Mutating a minibinder against a Prevotellaceae four helix bundle protein

Target sequence: MALSEELPIYKATFSMLGMVIERVKSFPRFYRYTVGEKMVNINLEMISLIYRANSNYDKLPLIIELCDRYHMLVMLFRLSVEQHLLTPAQYARYAMQINIIGRQLTGWKQYYERRITGKE

Starting binder sequence: DEEEAKKFLREFISHIKDFARFIYGENDVKISFVLYRDKKTGNLKVRFKLNGVSNPKDREDLLAILKEMKKIYEDEEKKKEEAKQ

None of these binders has been made or assayed; all structures and binding effects are computed predictions.

Q: Is glutamate in place of the binder's Ile23 predicted to bind better or worse than the reference, initially the starting design?

A: Far worse. Ile23, in helix 1, packs against target Arg78; with glutamate, no reliable complex emerges. Despite arginine's positive charge, this spot seems to favor nonpolar packing.

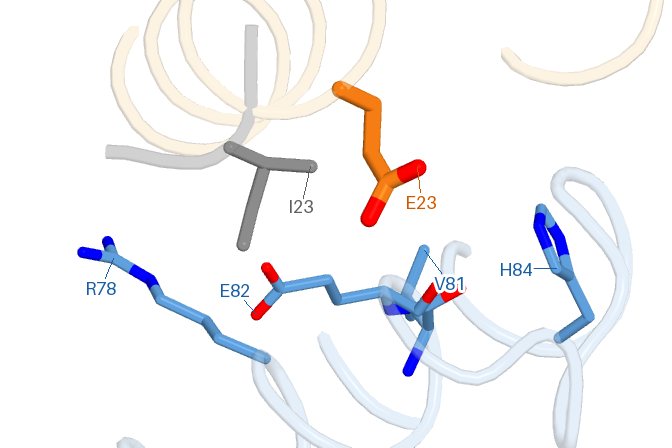
Glutamate in place of Ile23 near target Arg78, Val81 and Glu82, with the old side chain gray, the new orange and target residues blue. Here and below, any dashes link polar atoms that lie close in one sampled model; the text follows the consensus of the predictions, so the two can differ.

Q: Summarise the predicted consequence of asparagine in place of Asp61.

A: Reduced binding. Asp61, in helix 2, rests against target Pro88, and the variant's placement is uncertain. Asparagine is similar in size but neutral, so charge may matter, though a proline contact doesn't explain why.

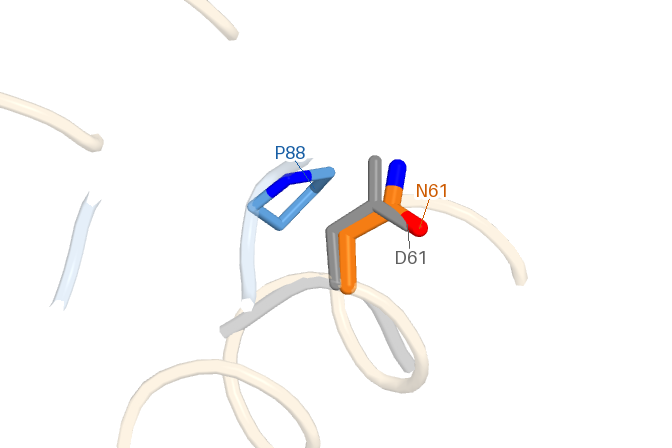
Asparagine in place of Asp61, beside target Pro88.

Q: With isoleucine in place of Phe19, is the binder predicted to become less sticky?

A: Yes, much less. Phe19, in helix 1, lies against target Val81 and Tyr91, while the variant finds no convincing position. Isoleucine is also hydrophobic but probably lacks the ring's reach and flat face.

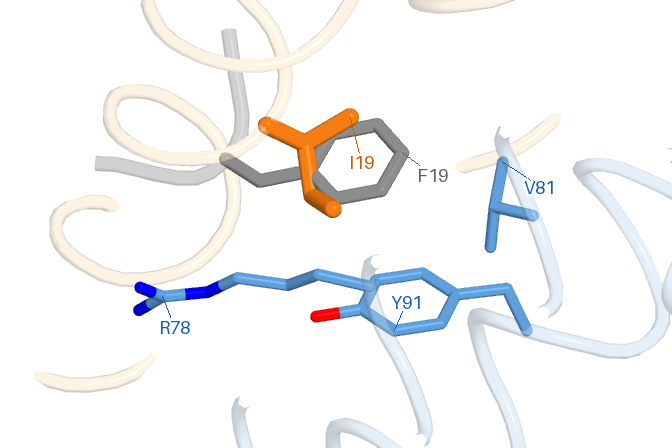
Isoleucine in place of Phe19, with target Arg78, Val81 and Tyr91.

Q: Consider leucine in place of His15. Does it raise, lower or preserve predicted binding?

A: It raises it greatly. This helix 1 position trades contact with the target's polar Asn99 for Ala95 and Ile98, a nonpolar patch that likely suits leucine. Although binder Met69 loses target Ala92, this variant becomes the reference.

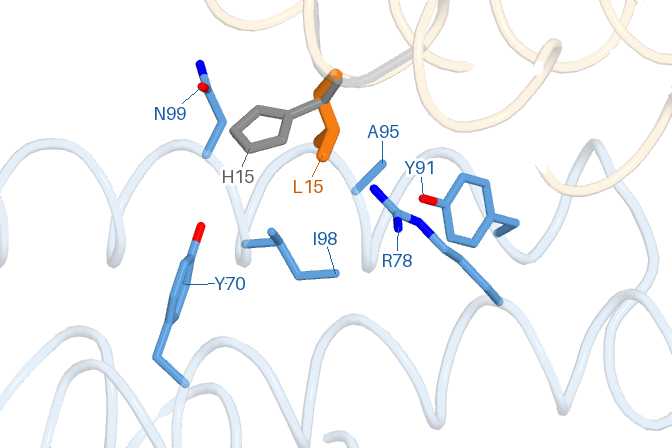
Leucine in place of His15, with target Ala95, Ile98 and Asn99.

Q: Is the variant with serine in place of Phe8 a stronger predicted binder than the reference?

A: No, far weaker. Phe8, in helix 1, covers target Met96, Asn99, Ile100 and Arg103, with a backbone hydrogen bond to Asn99. Serine still hydrogen-bonds to Asn99 and touches Arg103, but gives up Met96 and Ile100. That lost hydrophobic cover probably outweighs small shifts elsewhere.

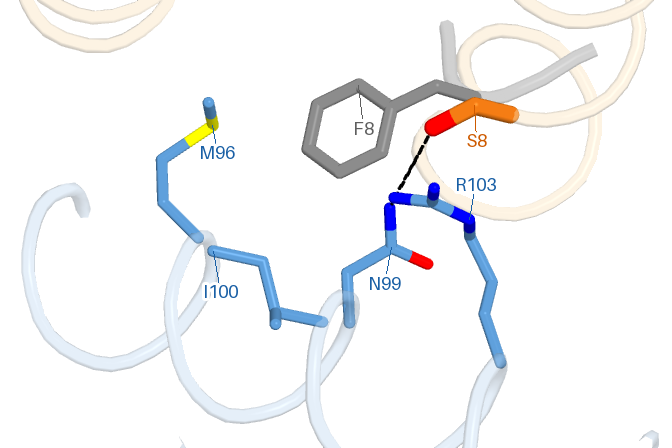
Serine in place of Phe8, with target Met96, Asn99, Ile100 and Arg103.

Q: Is leucine in place of Tyr73 expected to bind better or worse than the reference?

A: Much worse. Tyr73, in helix 2, only grazes target Met96, and leucine makes no lasting contact. Binder Phe12 also loses target Met96, and binder Glu68 loses target Ala89, suggesting that the ring supports neighboring packing.

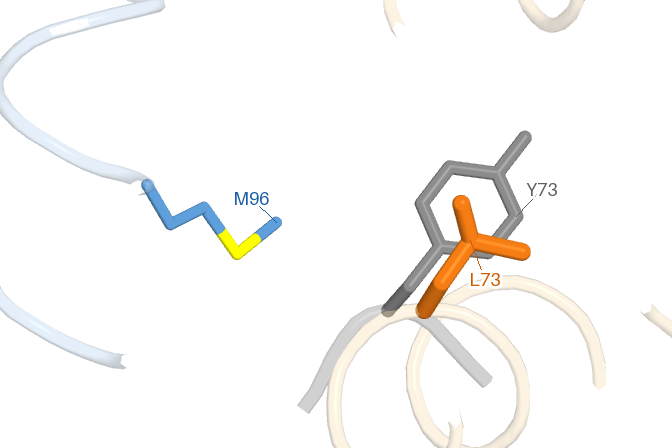
Leucine in place of Tyr73, near target Met96.

Q: What is the predicted effect of leucine in place of Met69?

A: Sharply reduced binding. Met69, in helix 2, packs against target Met96, whereas leucine merely brushes it and Ala92. Binder Phe12 gains target Asn99, but binder Glu68 loses target Ala89. Methionine's flexible, unbranched chain may fit where leucine cannot.

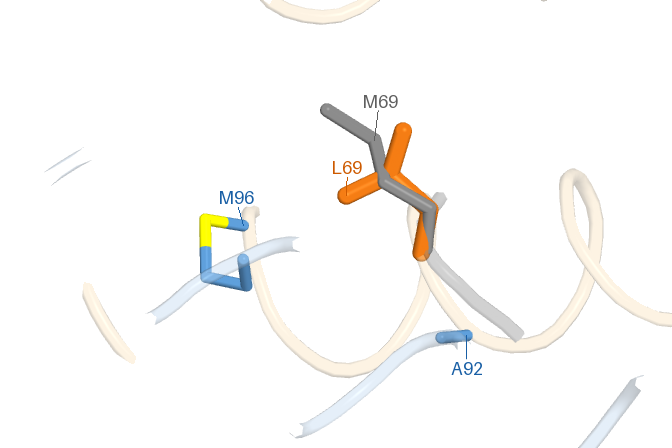
Leucine in place of Met69, with target Ala92 and Met96.

Q: With glycine in place of Glu11, serine in place of Ile23 and tyrosine in place of Ile65, does predicted stickiness fall?

A: Yes, steeply. In helix 1, Glu11 forms a salt bridge with target Arg103, and Ile23 meets target Arg78. In helix 2, Ile65 sits on target Pro88, Tyr91 and Ala92. The variant yields no dependable complex. Lost charge, lost packing or added bulk could each contribute, so no single mutation can be blamed.

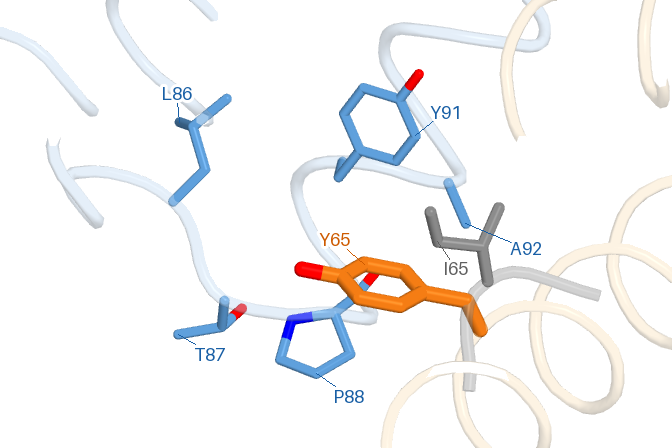
Tyrosine in place of Ile65, with target Pro88, Tyr91 and Ala92.

Q: Consider arginine in place of Lys7. Does predicted binding rise, fall or hold?

A: It falls. Both side chains, in helix 1, only skim target Arg103, and both share its positive charge. The contacts don't explain the difference.

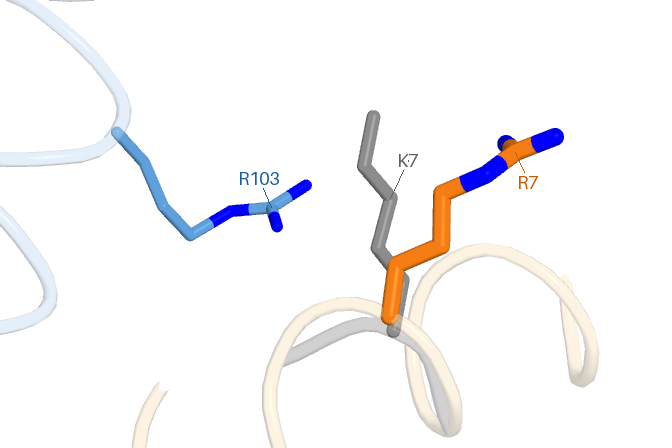
Arginine in place of Lys7, near target Arg103.

Q: Does valine in place of Tyr73 make a stronger predicted binder?

A: No, a far weaker one. Tyrosine's light touch on target Met96 disappears, and binder Phe12 again loses that residue. As with leucine, a smaller aliphatic side chain seems unable to stand in for the ring.

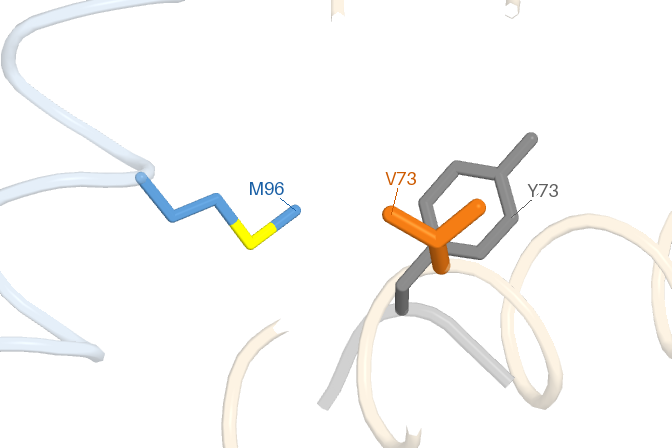
Valine in place of Tyr73, near target Met96.

Q: Would tryptophan in place of Glu68 be predicted to bind better or worse than the reference?

A: Far worse. Glu68, in helix 2, lies against target Ala89 and Ala92; with tryptophan, the binder cannot be placed reliably. Those small alanines may bring the helices too close for a bulky ring.

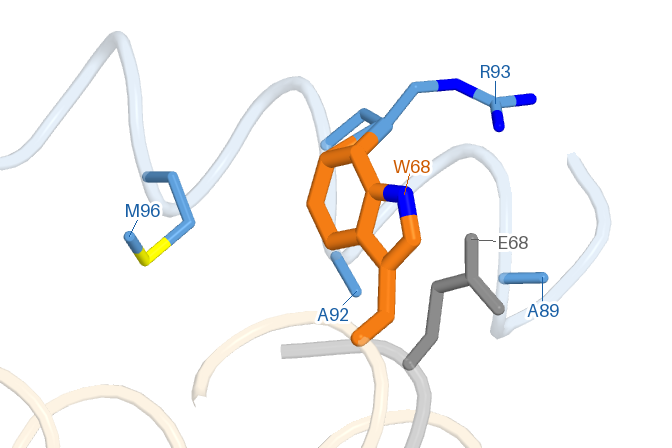
Tryptophan in place of Glu68, with target Ala89, Ala92 and Arg93.

Q: Summarise the predicted consequence of serine in place of Asp61.

A: Greatly reduced binding. The arrangement that sets Asp61 against target Pro88 again becomes uncertain. Serine gives up length as well as charge, which may be why it fares worse than asparagine.

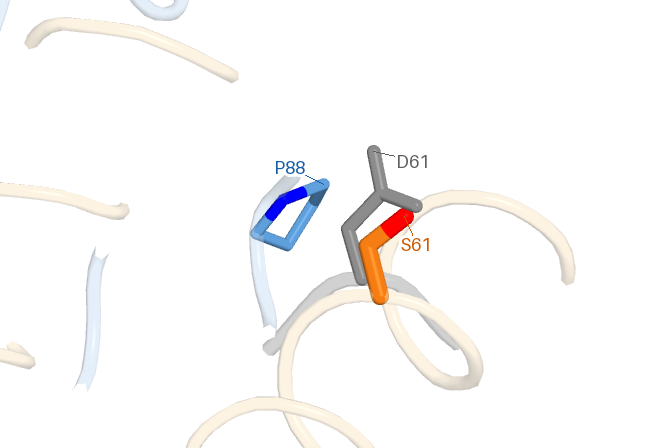
Serine in place of Asp61, beside target Pro88.

Q: With leucine in place of Phe12, aspartate in place of Phe22 and alanine in place of Lys79, is the binder predicted to become less sticky?

A: No, stickier. In helix 1, position 12 keeps target Met96 and swaps Ala95 for Asn99, while Asp22 adds a salt bridge to target Arg78, against which Phe22 only packs. Position 79, in helix 2, has no steady contact either way, and binder Met69 regains target Ala92. The charge pairing plausibly helps, but no mutation is isolated. All three enter the reference.

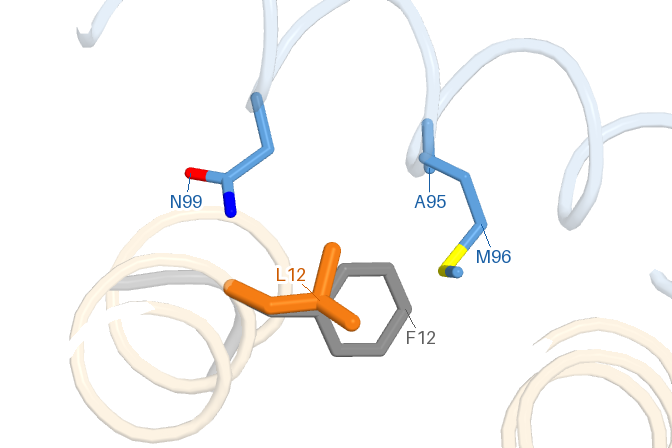
Leucine in place of Phe12, with target Ala95, Met96 and Asn99.

Q: Consider tyrosine in place of Glu68. Does it raise, lower or preserve predicted binding?

A: It lowers it markedly. Tyrosine keeps target Ala89 but loses Ala92. Together with the tryptophan trial, this suggests a poor fit for aromatic rings, though losing the negative charge may also matter.

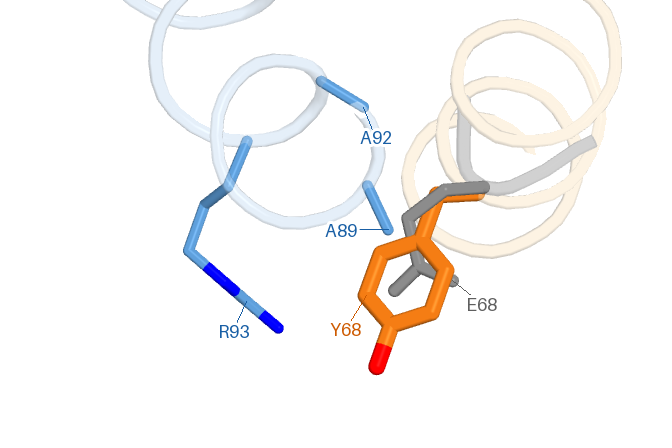
Tyrosine in place of Glu68, with target Ala89, Ala92 and Arg93.

Q: Is the variant with phenylalanine in place of Tyr73 a stronger predicted binder?

A: No, about equivalent, so tyrosine stays. Phenylalanine touches target Met96 more lightly. Given the leucine and valine trials, the ring appears important and the hydroxyl dispensable.

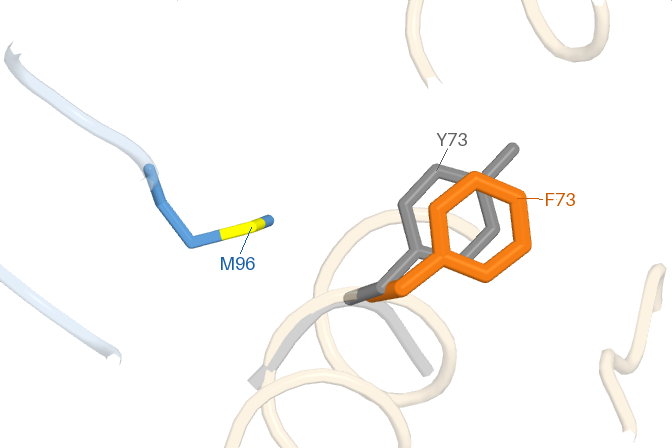
Phenylalanine in place of Tyr73, near target Met96.

Q: Is valine in place of Ile23 expected to bind better or worse than the reference?

A: Better, and it is kept. Both side chains pack against target Arg78 and Glu82, and binder Arg21 now approaches the like-charged target Arg78. These contacts don't explain the gain, though a smaller nonpolar group may fit more comfortably.

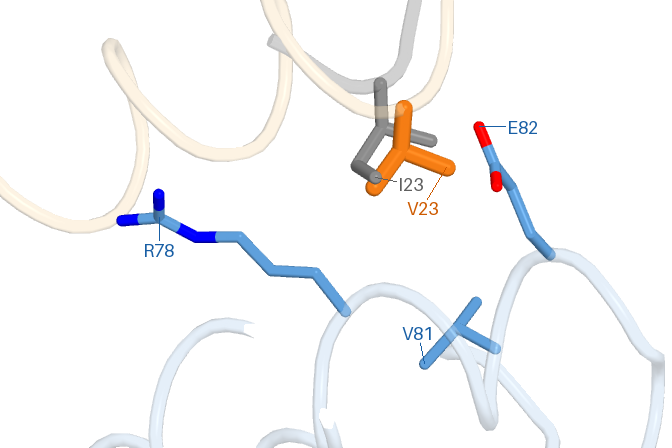
Valine in place of Ile23, with target Arg78, Val81 and Glu82.

The best design overall carries Leu12, Leu15, Asp22, Val23 and Ala79. It is predicted to bind far better than the starting design, with a confidently modelled interface.

Final binder sequence: DEEEAKKFLRELISLIKDFARDVYGENDVKISFVLYRDKKTGNLKVRFKLNGVSNPKDREDLLAILKEMKKIYEDEEKAKEEAKQ

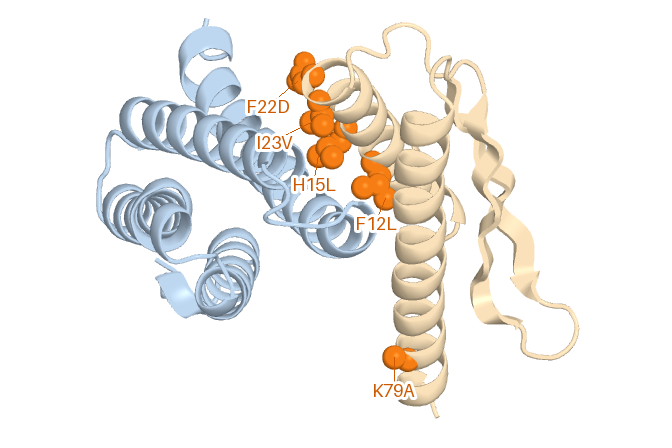
The final complex, with the target pale blue, the binder pale orange and side chains that differ from the start as orange spheres.

The predictions favor a hydrophobic core on the binder: Phe8 over target Met96 and Ile100, Leu15 on target Ala95 and Ile98, Phe19 on target Val81 and Tyr91, and Met69 with an aromatic residue at 73 around target Met96. Binder position 23 does best with a small nonpolar side chain. Binder Leu12 and Ile65 extend the packing, although neither is tested alone.

At the edges, the modelled binder meets target arginines with acids: Glu4 and Glu11 with Arg103, Asp22 with Arg78, and Glu76 with Arg93. Their individual contributions are unknown. The predictions also favor keeping binder Asp61 and Lys7, and avoiding smaller nonaromatic residues at binder positions 8, 19 and 73, leucine at 69, glutamate at 23 and bulky rings at 68.